The starting design is a 65-residue minibinder with two helices, directed at a phospholipase/carboxylesterase/thioesterase domain-containing protein from the Terrabacteria group.

The target sequence, which may be one domain of that protein: MPTLSLVHITQPPRKALQTASPLLLLLHGVGSHEGDLVQLAPFLDGRFFVISARAPVTLAPGMYAWFEVQLDPVRPIINPQQAESSRIRLVGFIDEAIETYRLDPSRVYLMGFSQGAIMSLSVALTRPEKVAGIVAMSGRILPEIAPMIASPKALRGLPIFVAHGTEDQILPVHHGRAARDLLQRLPVALT

The starting binder: MSKSELKKFTRKIIEFFRKFHKDDDDEDKEDEEEKEETEEKLAEQLSKIIKRNSFLSAFVLFFFN

Computed backbone of the complex, before any changes:
């Protein structure tokens, strides 16, 4: 396995194409690892080249995060420097993966849960030219990215699927509603 | 989330990604029974992942702060 800027697992397409494969990049949640979401791959479209990336912050052996979070009675407090570093690293990693695995740069998709959904939104909204669409499950939009959100022209029509389950004890459903409200004011193709 | 709601959510995810492969759609056609089994397995895995990650989030906030 080639050494890229993030530890990762690959699952090549089950249905190989004659053209460069689309990328599905999976981004796990806080305290998890690259082996979690990759379990979905057998049941998703077999034409994807699937990559599941490990977040760069080690909380403990086998437990990783895109950024550290502190407990707060009102709202979890995040480390904004780590979140920004992870955003930049993910953008670079996408380019590395396309080059290394010879993937189609026009068909890059992110699918993330919790912190991974937060990172999916952060990448898509600030660098929409890097992705063709995202699925963000139980995420939110960090206020720290607001100055870097791309122009309406660059965001126009970008497919974004947002979902938030009521079973999420840490990220209550109001975070999904707030993300949807903000996204509705942008010219993305929100699902 | 009810089983019905989870199935609808799962189908929406599948449809979201399938739209971006329409230039290849004639190559990989499954019958209805095989398609339904795949959707059920995906929904089952999504349910497990959601529950596990909700627990992990609570665990991290409680024990690492």
């Amino acid at each position: 396995m080639p050494t890229l800027s993030l530890v990762h697992i690959t699952q090549p397409p089950r249905k190989a194409l004659q053209t460069a494969s689309p990328l599905l990049l999976l981004l796990h949640g806080v305290g998890s690892h690259e082996g979690d979401l990759v379990q979905l791959a057998p049941f998703l479209d077999g034409r994807f080249f699937v990559i599941s990336a490990r977040a760069p912050v080690t909380l403990a052996p086998g437990m990783y995060a895109w950024f550290e979070v502190q407990l707060d009675p009102v709202r979890p407090i995040i480390n904004p420097q780590q979140a920004e570093s992870s955003r930049i690293r993910l953008v670079g990693f996408i380019d590395e993966a396309i080059e290394t695995y010879r993937l189609d740069p026009s068909r890059v998709y992110l699918m993330g849960f919790s912190q991974g959904a937060i990172m999916s939104l952060s990448v898509a909204l600030t660098r929409p030219e890097k992705v063709a669409g995202i699925v963000a499950m139980s995420g939110r939009i960090l206020p720290e990215i607001a100055p870097m959100i791309a122009s309406p022209k660059a965001l126009r029509g970008l497919p974004i699927f947002v979902a938030h389950g009521t079973e999420d004890q840490i990220l209550p459903v109001h975070h999904g509603r707030a993300a949807r409200d903000l996204l509705q004011r942008l010219p993305v193709a929100l699902t | 989330m009810s089983k019905s709601e989870l199935k609808k959510f799962t189908r929406k995810i599948i449809e979201f990604f399938r739209k971006f492969h329409k230039d290849d759609d004639d190559e990989d056609k499954e019958d209805e029974e095989e398609k339904e089994e795949t959707e059920e397995k995906l929904a089952e895995q999504l349910s497990k992942i959601i529950k596990r990650n909700s627990f992990l989030s609570a665990f991290v906030l409680f024990f690492f702060n």

All structures and binding effects described here are predicted by computation, and none has been measured.

Helix 1 lies across the target's strands, where binder F9, I13, F16, F17 and F20 cover a largely hydrophobic surface that includes target Y109, M111, V135, P159 and F161. Near the end of this helix, binder H21 meets target loop residues. Helix 2 sets binder L42, L46 and I49 against a helical patch formed by target L37, L40 and F43, while binder R52 and N53 make polar contacts with target D36. The binder's C-terminal stretch reaches target V30, L59, M63 and L71. Each variant is made from the best design so far, called the parent, and compared with it. Mutations are always in the binder.

The first variant combines I13->H, D23->P and F64->V. I13 rests on target M111 and F161, D23 has no lasting partner, and F64 lies against target M63. The combination is predicted to destabilize the complex. H13 keeps the same neighbours, P23 stays out of contact, and V64 only grazes target L59 and M63. A polar ring on a hydrophobic surface is a plausible cause, but so are a proline in a helix and the looser tail.

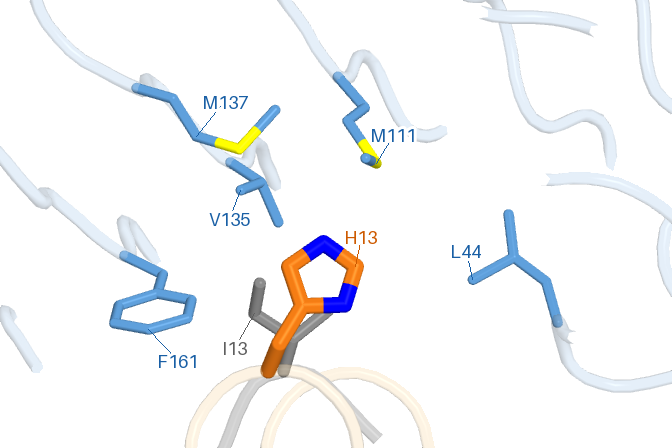
I13->H beside target M111, V135 and F161, with the old side chain in gray, the new one in orange and target residues in blue. The close-ups each come from a single predicted structure, whose polar contacts are dashed; only those that persist from model to model count as bonds in the text.

Next come F20->Y, D25->I and L42->F. F20 contacts target Y109 and P159, D25 brushes target R47, and L42 sits among target L40, F43 and L44. Together the mutations are predicted to be neutral. Y20 makes a backbone hydrogen bond with target Y109, I25 has no steady contact, and F42 takes over the leucine's partners. The two aromatic replacements probably do much the same job as the originals.

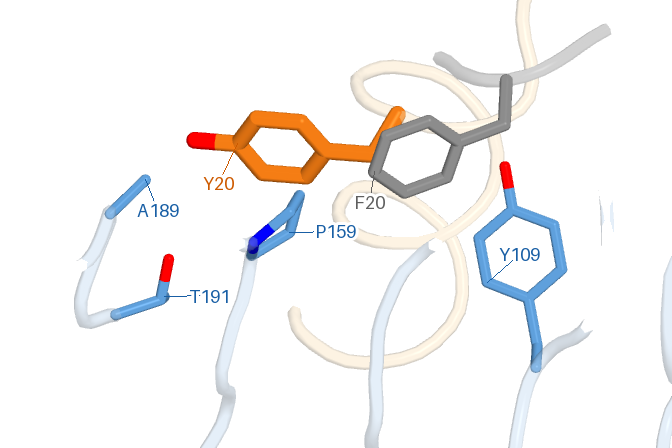
F20->Y with target Y109 and P159.

I49->L alters a side chain that touches target L37 and L40. Affinity is expected to stay about the same. L49 holds both contacts and also reaches target F113, which suggests that this patch accepts either branching pattern and gains little from the added reach.

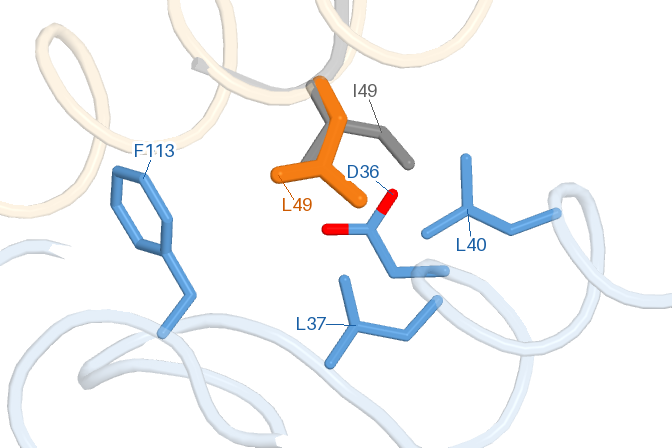
I49->L among target L37, L40 and F113.

Another variant joins K35->L and R52->K to L42->F. K35 has no regular target contact, R52 forms a salt bridge with target D36, and L42 lies on target L40, F43 and L44. By the model, this variant is about as likely to bind as the parent. L35 remains free and F42 occupies the same patch, while K52 only skims target H33 and D36. The salt bridge appears dispensable here, unless the other mutations offset its loss.

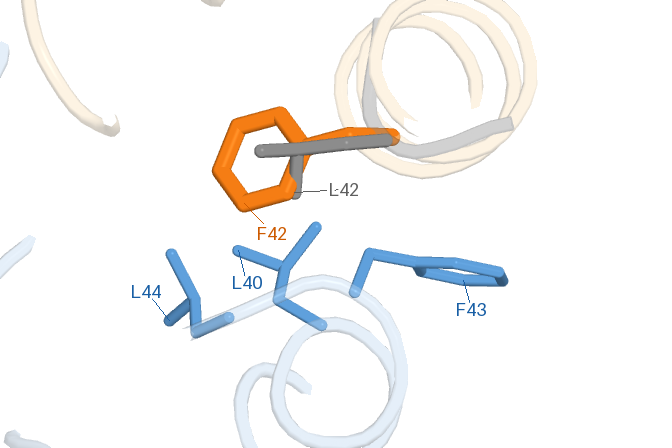
L42->F against target L40, F43 and L44.

On its own, F20->Y adds a hydroxyl to the ring lying on target Y109 and P159. The predicted effect is neutral. Y20 keeps both contacts and adds a backbone hydrogen bond with target Y109, so the hydroxyl seems to be accommodated without benefit.

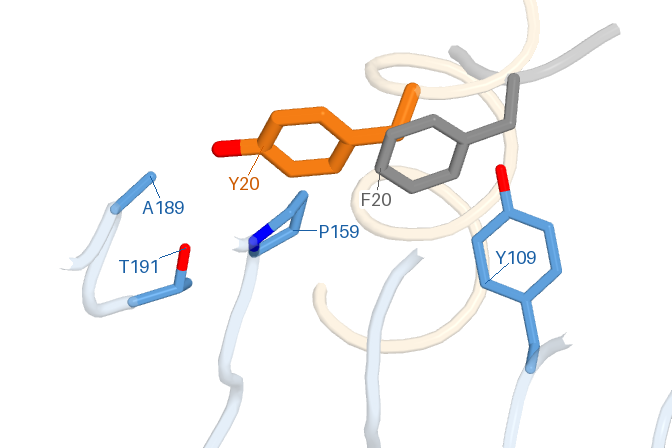
F20->Y near target Y109, P159, A189 and T191.

F16->L, Q45->E and L46->F change both helices. F16 spans target I134, V135, P159, I160 and F161, whereas Q45 touches target F43 and L46 touches target L40. No clear change in affinity is expected. L16 retains only target F161, E45 stays on target F43, and F46 extends to target M137. The larger residue at 46 may compensate for the smaller one at 16, but their effects cannot be separated.

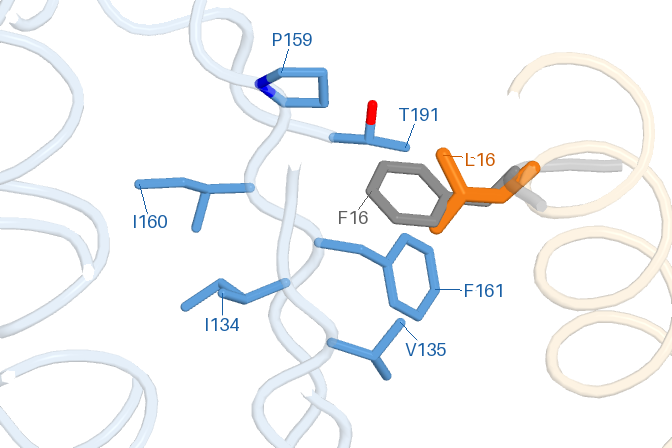
F16->L over target I134, V135, P159 and F161.

D24->W, R52->H and L56->Y come together. D24 lightly touches target L17, R47 and R107, R52 pairs with target D36, and L56 rests on target S32. This set is predicted to be deleterious. W24 settles against target D45, R47 and F48, while binder H21 loses its packing against the first two. H52 has no steady partner, and Y56 adds target G31. The tryptophan may be competing with H21 for one site, and the lost salt bridge could also contribute.

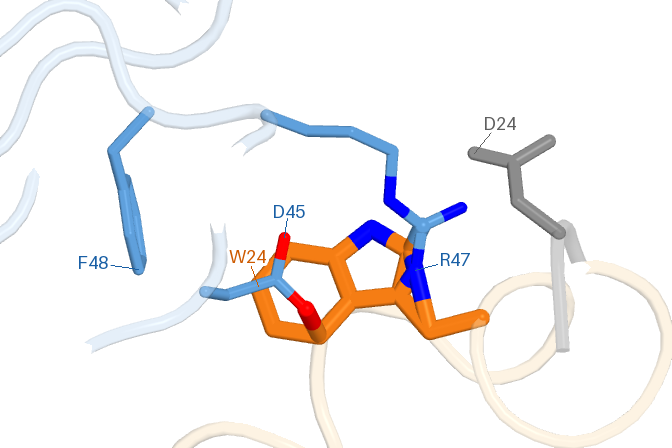
D24->W beside target D45, R47 and F48, with the old binder laid onto the new pose.

F20->I, I50->T and S57->G each shrink a side chain. F20 contacts target Y109 and P159, I50 meets target F113, and S57 meets target I170. The modelled complex is neither stabilized nor destabilized. I20 keeps only target Y109, T50 stays on target F113, and G57 makes faint contact with target V30 and I170. These positions seem to tolerate some loss of bulk.

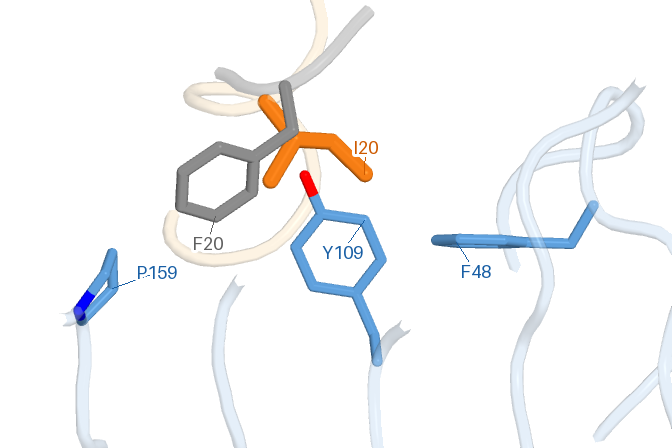
F20->I with target F48, Y109 and P159.

H21->F replaces a histidine that sits among target P22, D45, R47 and F48 and makes a backbone hydrogen bond with R47. This mutation is predicted to stabilize the complex greatly, and it is carried into a new parent. F21 has the same neighbours without that hydrogen bond, and binder F20 gains a backbone hydrogen bond with target R107. Although the site includes charged residues, target P22, F48 and the aliphatic part of R47 offer a nonpolar surface. A phenyl ring probably suits it better than imidazole, which is more costly to remove from water.

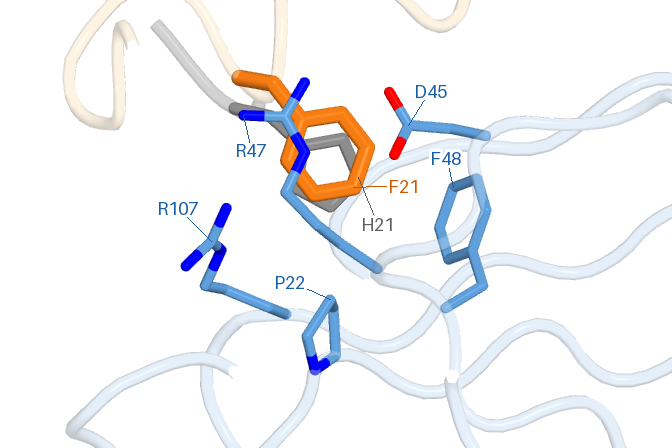
H21->F among target P22, D45, R47 and F48.

With F21 in place, K12->R, I49->V and F64->M are introduced. K12 lies on target F161, I49 on target L37 and L40, and F64 now on target L59. The trio is expected to enhance affinity, and all three join the parent. R12 stays on target F161, though close to the like charge of target R180, and V49 keeps both partners. M64 touches target L59 and M63, while binder L61 gains target P76 and binder F62 gains target L71. A flexible methionine may help the tail settle, but no single mutation can be credited.

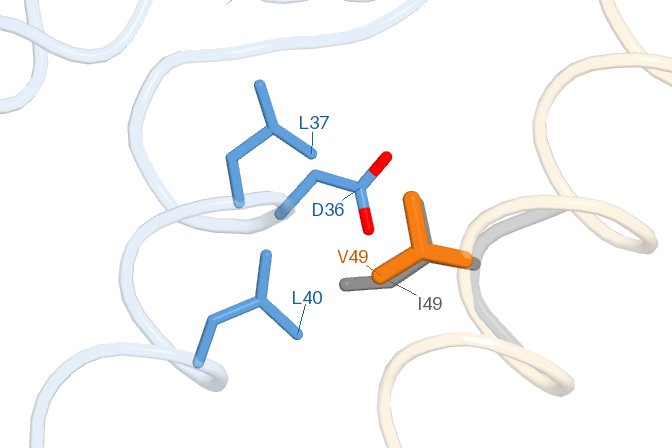
I49->V beside target D36, L37 and L40.

F9->R, F20->Y and T38->L follow. F9 covers target M137, F161 and A163, F20 touches target Y109 and P159 and has its backbone bond with target R107, and T38 meets target F43. By the model, the variant is less likely to bind. R9 loses target F161, Y20 loses the hydrogen bond, and L38 hardly reaches target F43. A charge on the hydrophobic strands could be costly, although any of these losses might matter.

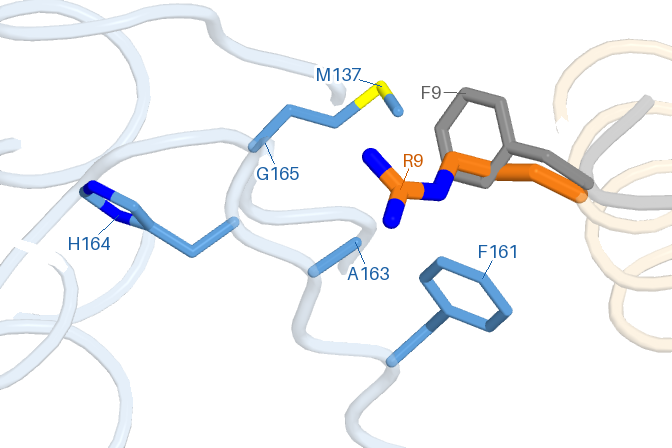
F9->R with target M137, F161 and A163.

F16->W enlarges the ring that spans target I134, V135, P159, I160 and F161. It is expected to reduce affinity. W16 keeps all those neighbours and adds target G133 and T191, while binder D24 loses contact with target L17. The contacts do not readily explain the result, though the bulkier indole may disturb how helix 1 sits.

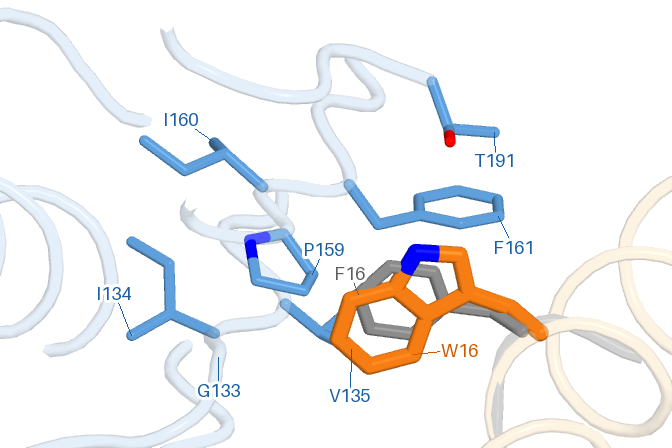
F16->W over target G133, V135, P159, F161 and T191.

S54->Y puts a large side chain where serine only brushes target E167 and D168. The mutation is predicted to be neutral. Y54 lies against target F113 and E167 and hydrogen bonds to target S138. These gains may merely repay the cost of taking polar groups out of water.

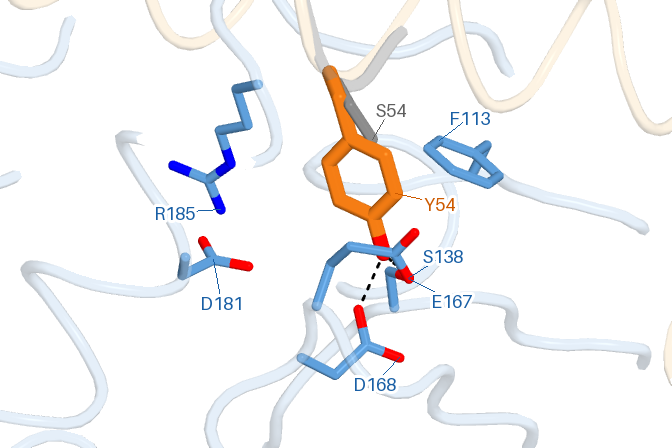
S54->Y near target F113, S138, E167 and D168.

I13->F changes a residue whose steady partner in this parent is target F161. The model predicts a destabilized complex. F13 additionally reaches target L44, M111 and V135, but binder F9 loses target M137, binder T38 loses target F43, and binder L42 loses target L44. The ring probably makes room for itself at the expense of packing by both helices.

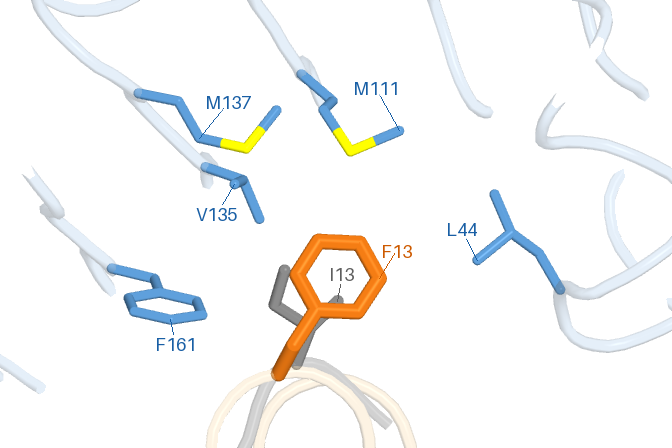
I13->F among target L44, M111, V135 and F161.

V60->A trims a side chain nestled against target V30 and L59. The change is predicted to be deleterious. A60 makes only glancing contact with that patch, and binder L61 and N65 lose target P76 and Q70, respectively. Valine's branched side chain likely helps anchor the whole C-terminal stretch.

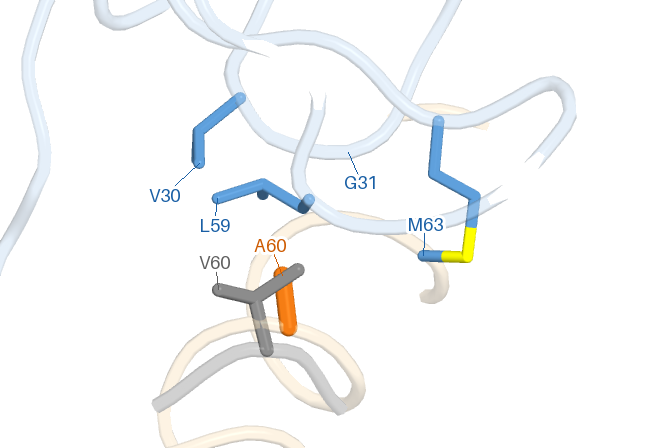
V60->A beside target V30, G31, L59 and M63.

F16->W is then combined with L42->F and A58->H. F16 covers the strand patch around target V135 and F161, L42 contacts target L40, F43 and L44, and A58 grazes target I170. Reduced affinity is expected. W16 forms a hydrogen bond with target T191 and H58 forms one with target Q169, while F42 keeps the leucine's partners. However, binder F20 loses its bond with target R107 and binder V49 loses target L37. Since W16 alone is predicted to be deleterious, it is the likeliest cause, and the new hydrogen bonds do not rescue the variant.

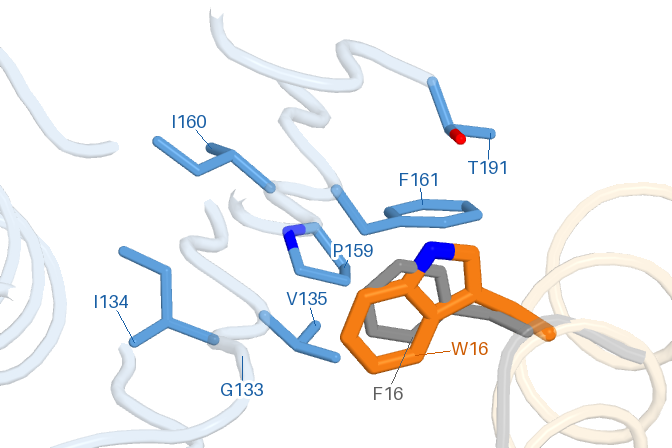
F16->W with target I134, V135, P159, F161 and T191.

K51->F replaces a lysine in slight contact with target E167. Predicted affinity is essentially unchanged. F51 finds no lasting partner, so the added hydrophobic surface probably contributes nothing to the interface.

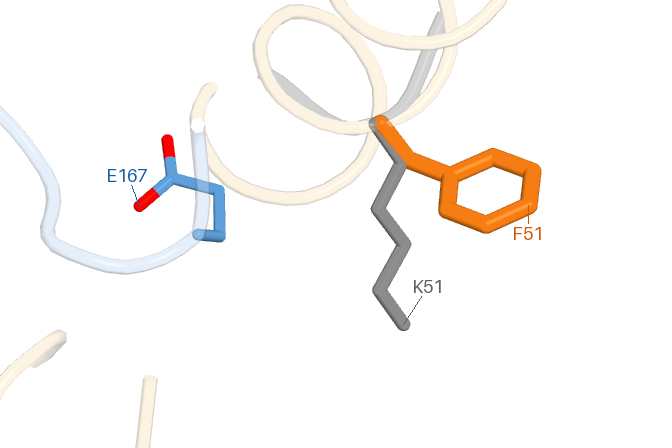
K51->F and target E167.

F9->R, L42->F and S54->Y are tried together. F9 rests on target M137, F161 and A163, L42 on target L40, F43 and L44, and S54 lightly on target E167 and D168. The model finds this variant about as likely to bind as the parent. R9 keeps target A163 and hydrogen bonds to the backbone of target H164, F42 holds the same patch, and Y54 now meets target I170. Arginine at 9 can therefore be tolerated, perhaps because it finds a polar partner here or because the other mutations compensate.

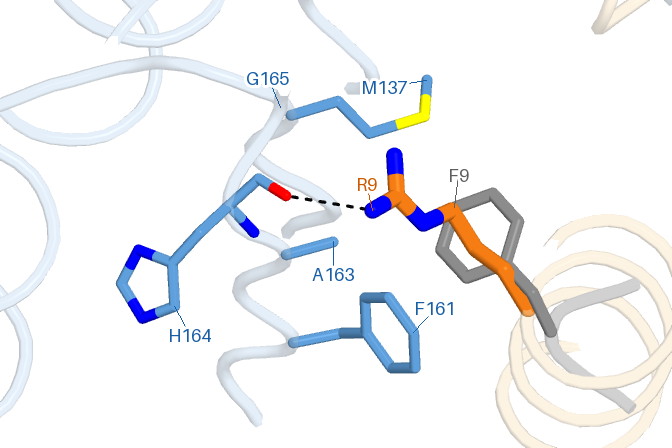
F9->R near target M137, F161, A163 and H164.

The best design carries H21->F, K12->R, I49->V and F64->M. By the model, it is far more likely to bind than the starting design, and its interface is predicted with confidence.

Its sequence: MSKSELKKFTRRIIEFFRKFFKDDDDEDKEDEEEKEETEEKLAEQLSKVIKRNSFLSAFVLFFMN

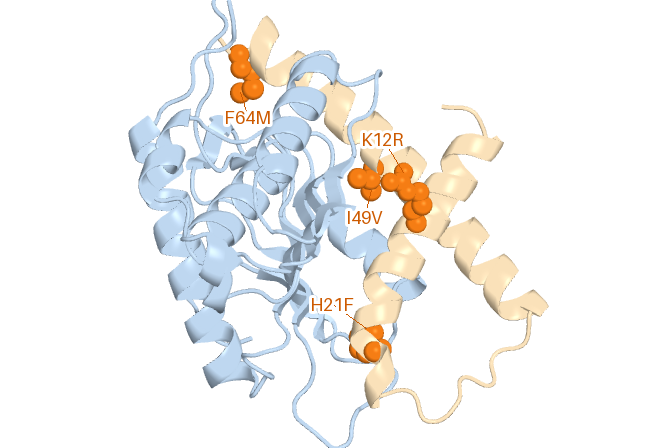
The whole final complex, with the target in pale blue, the binder in pale orange and the side chains that differ from the start as orange spheres.

The predictions favor a binder that covers this target's hydrophobic surface with closely fitted nonpolar side chains. The clearest preference is for phenylalanine over histidine at binder position 21, against target P22, R47 and F48. Binder F9, I13, F16 and F17 carry the interface across the strands, although F17 is untested and leucine at 16 is tolerated in one combination. On helix 2, the modelled interface uses hydrophobic residues at 42, 46 and 49 around target L40, with some freedom in size and shape. Position 60 favors valine's bulk over alanine, and M64 is favored as part of a set with R12 and V49. Binder positions 20, 51 and 54 accept substitutions without predicted gain.

The predictions argue against enlarging binder I13 to phenylalanine or F16 to tryptophan, and against shrinking V60. Histidine at 13 and tryptophan at 24 are also suspect, though seen only in combinations. Extra contacts and hydrogen bonds are a poor guide to predicted affinity here, especially when a larger side chain costs its neighbours their own packing.